Researcher: The target is an HPt domain-containing protein from Bacteria candidate phyla: MDYDLSSLEELFGKDSDDFKDILKSFIVDYDQRYPLLEKAVKERDFEQISKLAHAFKSVVGNFNLQELIEISKKIEYFGKNRILNDEESTLDALFIQFSEKIKDFRKYIENRYDLK

The starting nanobody, numbered sequentially, is: QVQLQESGGGLVQAGGSLRLSCAKSGRGYITLYMGWFRQAPGKEREFVAAIKISDGRTNYADSVKGRFTILRDKGMNTAYLQMNSLEPEDTAVYYCAAVAIHRRTRLLRLFWGQGTQVTVSS

The two are predicted to dock like this:
Amino acid sequence: MDYDLSSLEELFGKDSDDFKDILKSFIVDYDQRYPLLEKAVKERDFEQISKLAHAFKSVVGNFNLQELIEISKKIEYFGKNRILNDEESTLDALFIQFSEKIKDFRKYIENRYDLK
Amino acid sequence: QVQLQESGGGLVQAGGSLRLSCAKSGRGYITLYMGWFRQAPGKEREFVAAIKISDGRTNYADSVKGRFTILRDKGMNTAYLQMNSLEPEDTAVYYCAAVAIHRRTRLLRLFWGQGTQVTVSS
């Protein structure tokens, strides 16, 4: 998946420390929250699913990542409404999509902007 | 929510000048950067200029350096693009953009205006 951060890069300016700081904050937040969301989905901990998906929605919103925003909204909805039964496979499918896309984005920004 | 309103576009002869304005309205966000992009027919949108609202630091595309100047007002809610020595290749729809951070959630967002037409005739 190709990410288009070029407009942000150009507005912040070449070599912007402000933009790198925002990206570093994303990586820190991701490393802390992703394992917790993964655990919450596995355990069907709906309170934590709602809370953590909401937090991820905010974080991916920083980069205007529309697909990730929509997936995060749907996962949050499952947590808020404690959806079970025939829709459990939908939550697992949503989380698989979320997991693939968020990991790819984390890897992309880390490599693209040399953030280690 | 936040809205960006461009004005100042129009028709001008080559060598002429225009000044574009972009007013940011709406509450809840602190503007960090404002800038201008443009899109000519059949071409990709391209960067023109940006300004950091807090300190006035600017950045320009090579194609407009020395001819265009981006400015901010004292209230930091309006950016201007002074376009001098206009050439036919400057003909495009000009879009204002803003990077702003939400006061409460600290979410960063990119906002776009609807665009204003600039036409440079030879």
């Amino acid at each position: 998946m190709d990410y288009d951060l070029s407009s942000l890069e150009e507005l912040f300016g070449k070599d912007s420390d402000d933009f790198k700081d925002i990206l570093k904050s994303f990586i820190v937040d991701y490393d802390q929250r992703y394992p917790l969301l993964e655990k919450a989905v596995k355990e069907r901990d709906f309170e934590q699913i709602s809370k953590l998906a909401h937090a991820f929605k905010s974080v991916v919103g920083n980069f205007n990542l529309q697909e990730l925003i929509e997936i995060s909204k749907k996962i949050e909805y499952f947590g808020k409404n404690r959806i079970l039964n025939d829709e459990e496979s939908t939550l697992d499918a949503l989380f698989i999509q979320f997991s693939e896309k968020i990991k790819d984005f984390r890897k992309y920004i880390e490599n693209r902007y040399d953030l280690k | 929510q936040v809205q960006l309103q461009e004005s100042g576009g129009g028709l001008v002869q080559a060598g002429g000048s225009l000044r574009l304005s972009c007013a940011k309205s709406g509450r809840g966000y602190i503007t960090l950067y404002m800038g201008w992009f443009r899109q000519a027919p059949g071409k990709e949108r391209e960067f023109v200029a940006a300004i950091k609202i807090s300190d006035g630091r600017t950045n320009y595309a090579d194609s407009v350096k020395g001819r265009f100047t981006i400015l901010r007002d004292k209230g930091m809610n309006t950016a201007y693009l002074q376009m001098n020595s206009l050439e036919p290749e400057d003909t495009a729809v000009y879009y204002c953009a803003a990077v702003a951070i939400h006061r409460r959630t600290r979410l960063l967002r990119l906002f776009w205006g609807q665009g204003t037409q600039v036409t440079v005739s030879s």

Modeller: All structures and effects on binding here are computed, not measured, and reflect how a structure prediction model judges the interface.

Researcher: What does Y33I/A50P, in CDR1 and CDR2, do?

Modeller: It ranks about level with the start, which remains the baseline. Both new residues keep the packing on target L11, and I33 also on F12. Hydrogen bonds to target D18 and E10 disappear, while one from binder R109 to target N62 appears, perhaps compensating.

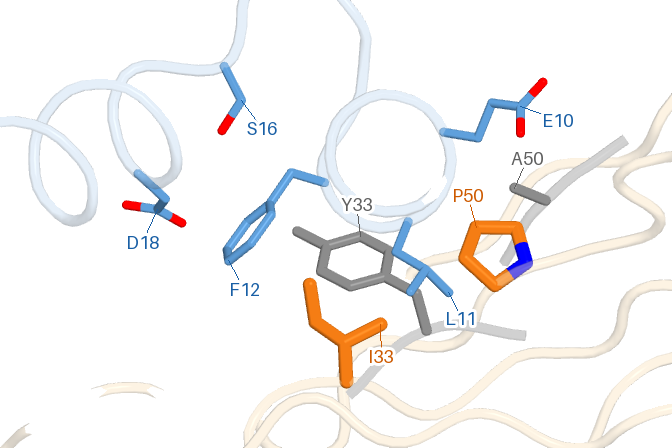
Y33I/A50P near target L11, F12 and D18, with old side chains gray, new ones orange and target residues blue. Here and below, any dashes link polar atoms that lie close in one sampled model; the description keeps to bonds found in a majority of the models.

Researcher: And G35Y/R57I, in the same loops?

Modeller: It is strongly disfavored by the calculation, with no reliable pose. Binder R57 has no lasting contact, but G35 grazes target L11, where a tyrosine may not fit.

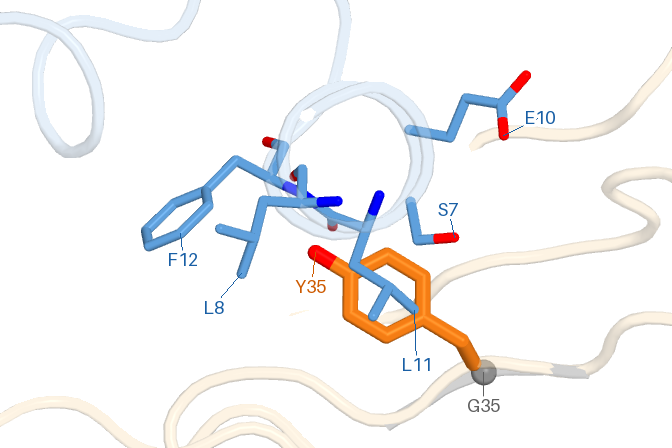
G35Y overlaid on the baseline pose, near target S7, L8 and L11.

Researcher: How about N59L/L110Y, in CDR2 and CDR3?

Modeller: The modelled interface deteriorates sharply, and placement becomes uncertain. Leucine cannot reproduce N59's side-chain hydrogen bonding, so the link to target E10's backbone is at risk. Tyrosine might also crowd target S7, L8 and L11, which L110 only brushes.

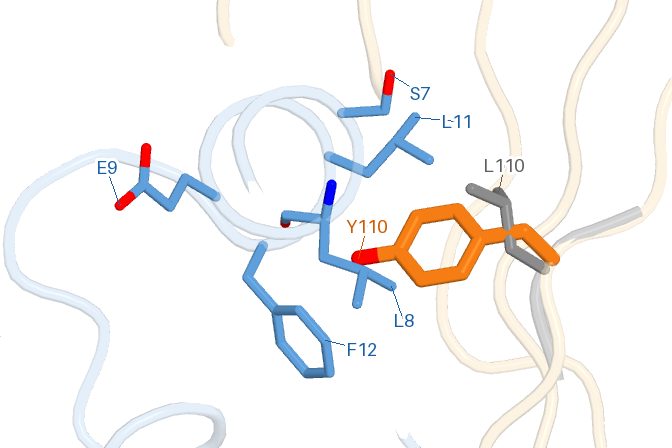
L110Y overlaid on the baseline pose, near target S7, L8 and L11.

Researcher: What happens with Y33W/L108I?

Modeller: It ranks worse, without a dependable pose. Binder Y33 bonds to target D18 through a hydroxyl that tryptophan lacks, and L108, in CDR3, rests on target F12 and I22. Either change of shape could disturb the fit.

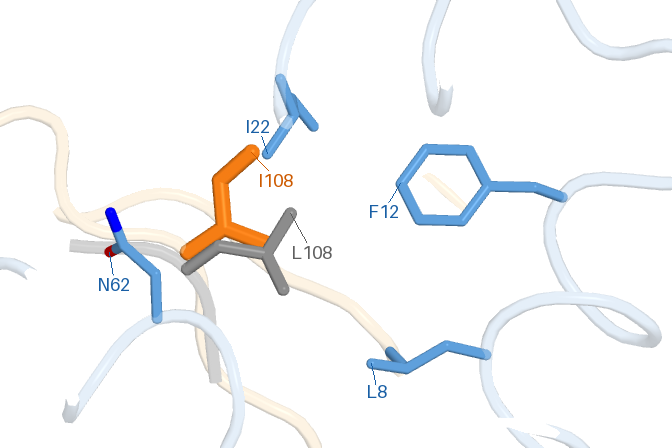
L108I overlaid on the baseline pose, near target F12, I22 and N62.

Researcher: And R106K/L107M, both in CDR3?

Modeller: Predicted binding is essentially unchanged, so neither is kept. Position 106 stays clear of the target, and M107 turns a glancing contact with target V59 into packing, with no evident benefit.

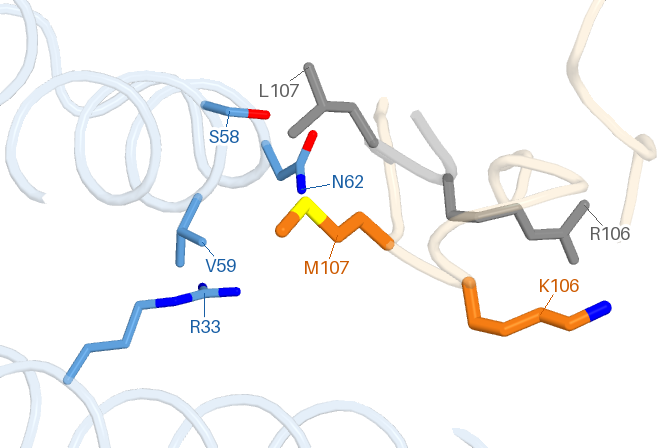
R106K/L107M near target S58, V59 and N62.

Researcher: What about G35I/K52H?

Modeller: It is predicted to impair binding severely, and no clear pose emerges. Histidine, shorter and mostly neutral, is a poor substitute in the salt bridge from CDR2's K52 to target D18. Isoleucine also adds bulk beside target L11.

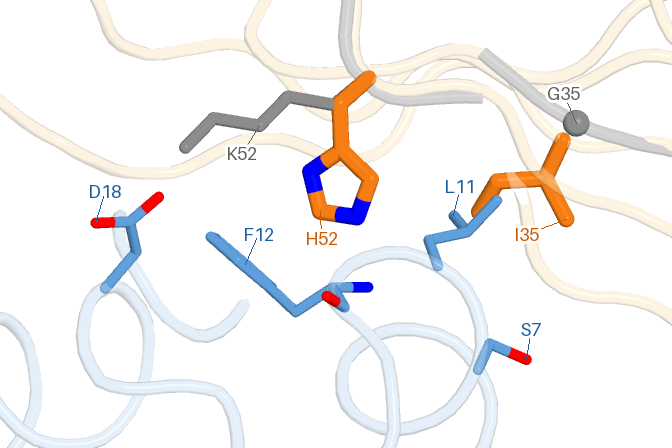
G35I/K52H overlaid on the baseline pose, near target L11 and D18.

Researcher: How does A50F/V99A fare?

Modeller: Far worse, with no trustworthy placement. Binder A50 and CDR3's V99 both touch target L11, and V99 also meets F12. Enlarging one and trimming the other may crowd one side of this hydrophobic patch and uncover the other.

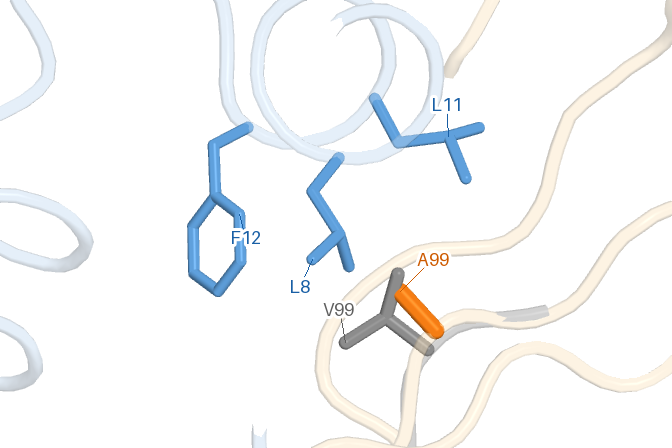
V99A overlaid on the baseline pose, near target L8, L11 and F12.

Researcher: And Y33D/N59G?

Modeller: It is predicted to destabilize the complex greatly, leaving the pose unresolved. Aspartate puts negative charge where tyrosine bonds to acidic target D18, and glycine removes the side chain next to target E10.

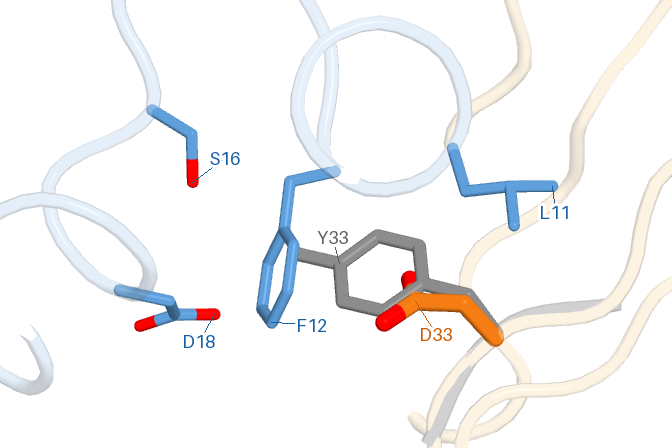
Y33D overlaid on the baseline pose, near target L11, F12 and D18.

Researcher: What does Y33R/L108M do?

Modeller: The modelled interface improves, making this the baseline. Binder R33 keeps the packing on target L11 and F12 and replaces tyrosine's hydrogen bond with salt bridges to D15 and D18. Its long stem and positive tip seem suited to a hydrophobic patch edged with acids. Binder M108 trades target F12 for L8 and F63, retaining I22 and the backbone bond to N62. Either mutation, or both, could account for the gain.

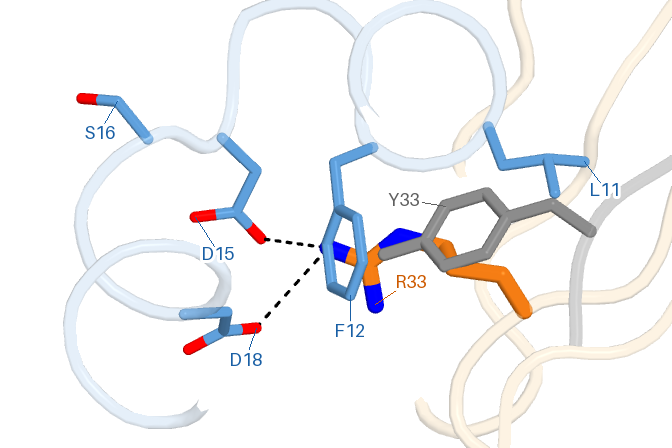
Y33R near target L11, F12, D15 and D18.

Researcher: From there, what about R33F/A50L?

Modeller: It ranks far below the baseline and finds no convincing pose. Phenylalanine cannot form arginine's salt bridges, and leucine may be too large where alanine already meets target L11.

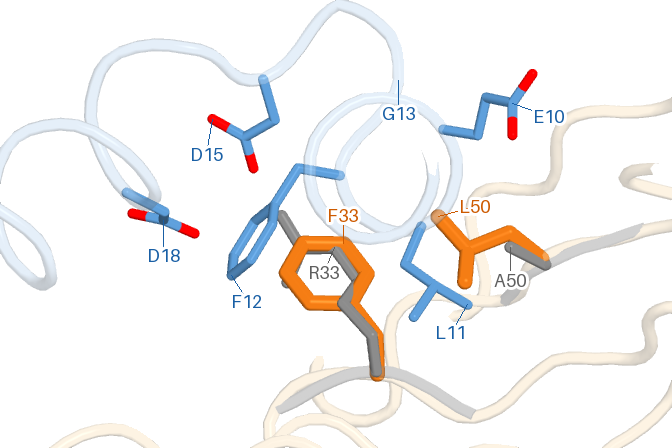
R33F/A50L overlaid on the baseline pose, near target L11, D15 and D18.

Researcher: And R33W/R106Q?

Modeller: The calculation heavily disfavors it and cannot place it with confidence. Binder R106 has no lasting contact, so losing the charge that pairs with target D15 and D18 is the likelier cause.

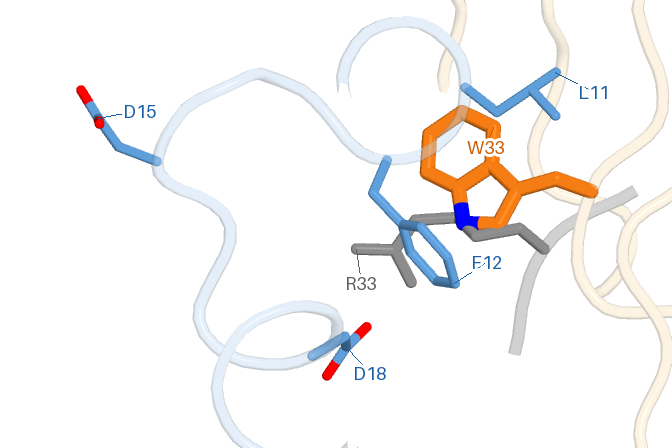
R33W near target L11, F12, D15 and D18.

Researcher: What comes of L107R/R109N in CDR3?

Modeller: It is predicted to improve binding, and both mutations are carried forward. Where leucine lies against target D29, R107 forms a salt bridge with it and packs on V28, plausibly a better chemical match. Position 109 gives up target N62 and only skims I22. The pose also shifts: binder framework residues F37 and F47 gain contacts along target S7, L8 and L11, while K52 loses target D18. The new salt bridge may therefore be only part of the explanation.

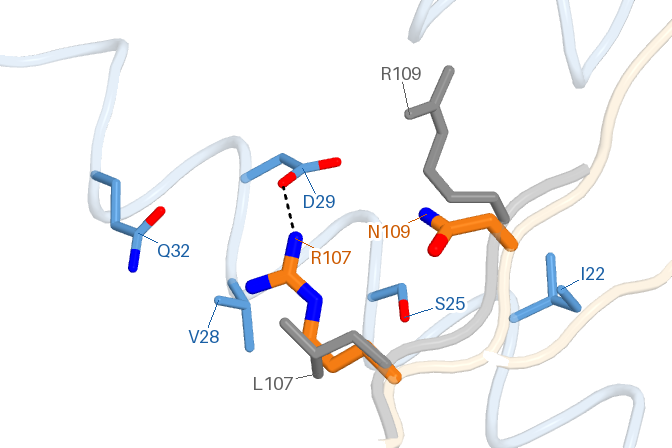
L107R/R109N near target I22, V28 and D29, with the old binder overlaid on the new pose.

Researcher: How about R33E/N109S?

Modeller: It ranks much worse. Binder E33 still touches target L11 but loses its backbone hydrogen bond, the F12 packing and both salt bridges, and D15 and D18 probably repel it. Position 109 still only skims target I22, which points to the charge reversal.

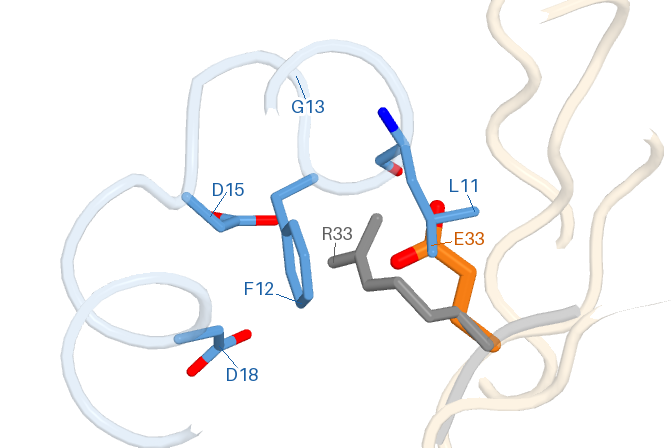
R33E near target L11, F12, D15 and D18.

Researcher: And A50V/N59Y, both in CDR2?

Modeller: The modelled interface deteriorates. Binder V50 still meets target L11, but Y59 loses the bond to target E10's backbone and gains nothing lasting. Binder R33 and K52 also lose their salt bridges to target D15, suggesting that the disturbance spreads.

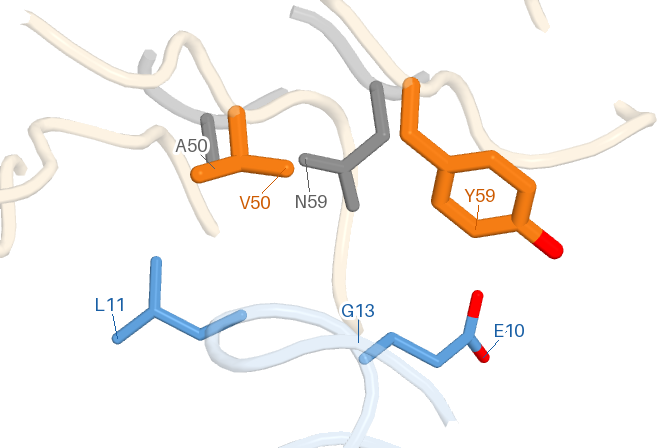
A50V/N59Y near target E10, L11 and G13.

Researcher: What does R57S/A97V do?

Modeller: It is favored by the calculation and becomes the baseline. At the base of CDR3, V97 packs against target L11, which alanine hardly reaches, while position 57 remains out of contact. Filling that gap is a plausible, though not isolated, cause. Binder R33 now leans on target D15, giving up its L11 packing and D18 salt bridge.

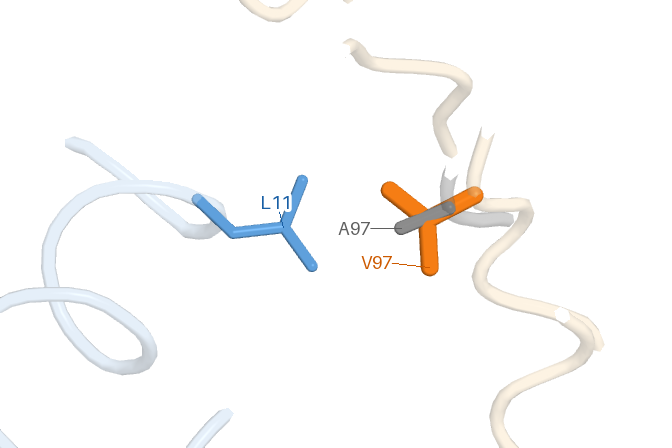
A97V beside target L11.

Researcher: What about R33S/N109Y?

Modeller: It is predicted to weaken binding considerably. Serine seems too short, losing arginine's salt bridge to target D15, its packing and its bonds to the L11 and F12 backbone. Binder Y109 gains packing on target S25, apparently too little to compensate.

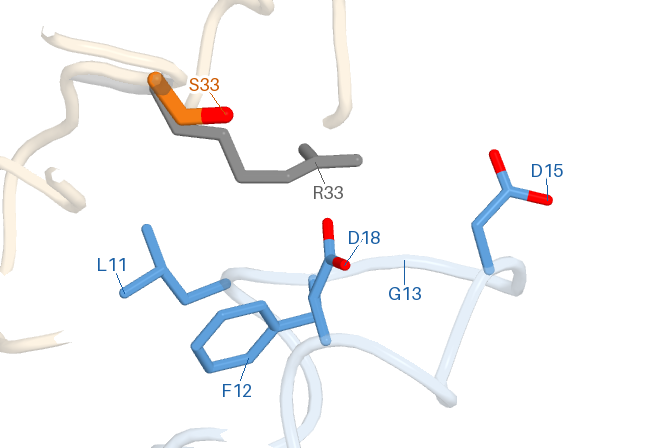
R33S near target L11, F12 and D15.

Researcher: And G35W/A50M?

Modeller: It ranks far worse, with no settled pose. Two small residues beside target L11 become large, probably leaving that leucine no room.

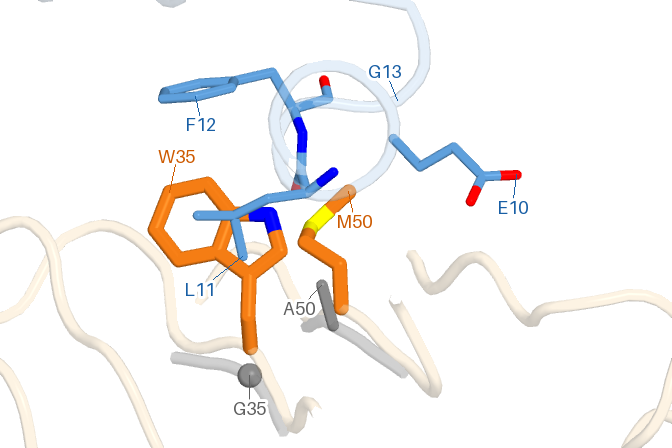
G35W/A50M overlaid on the baseline pose, near target E10, L11 and F12.

Researcher: How does A50T/R107Y fare?

Modeller: The calculation disfavors it. Binder T50 adds a hydrogen bond to target L11's backbone, but Y107 keeps only the V28 packing, losing target S25 and the D29 salt bridge. That loss may outweigh the relief of removing a positive charge near the target's own R33.

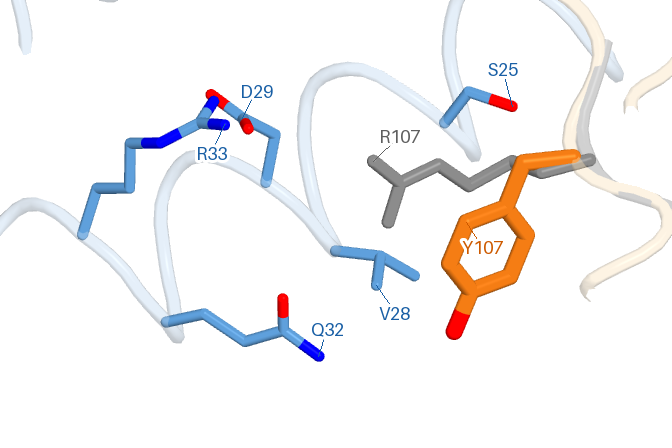
R107Y near target S25, V28, D29 and R33.

Researcher: Which design is best overall?

Modeller: The one carrying Y33R/R57S/A97V/L107R/L108M/R109N ranks far above the start, with a confidently predicted interface: QVQLQESGGGLVQAGGSLRLSCAKSGRGYITLRMGWFRQAPGKEREFVAAIKISDGSTNYADSVKGRFTILRDKGMNTAYLQMNSLEPEDTAVYYCVAVAIHRRTRRMNLFWGQGTQVTVSS

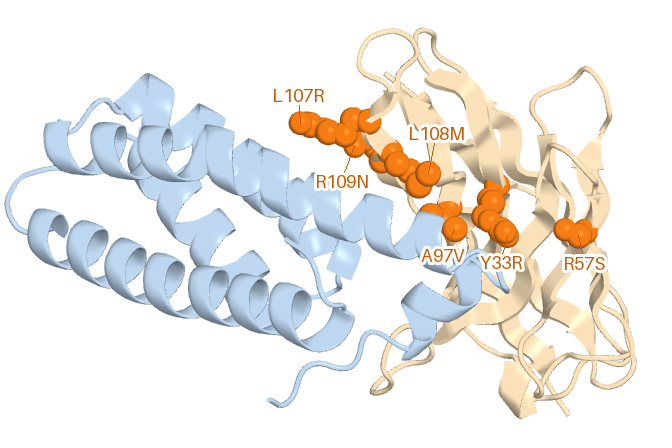
The final complex, with the target pale blue, the binder pale orange and side chains changed from the start as orange spheres.

Researcher: What does this target want from a binder?

Modeller: The predictions favor a close hydrophobic fit around target L11, built from binder F37, F47, A50, V97 and V99, with V99 also covering F12. Binder M108 and L110 add nonpolar packing on target I22. Around that core they favor long, positive side chains: binder R33 and K52 toward target D15, and R107 toward D29. Binder N59 supplies a polar link to target E10's backbone, and R45 and W112 bond to target N62.

They disfavor bulk at binder positions 35 and 50, acidic residues or serine at 33, and swapping arginine at 33 or 107 for an aromatic ring. Because the mutations come in pairs, these preferences for single positions remain inferences.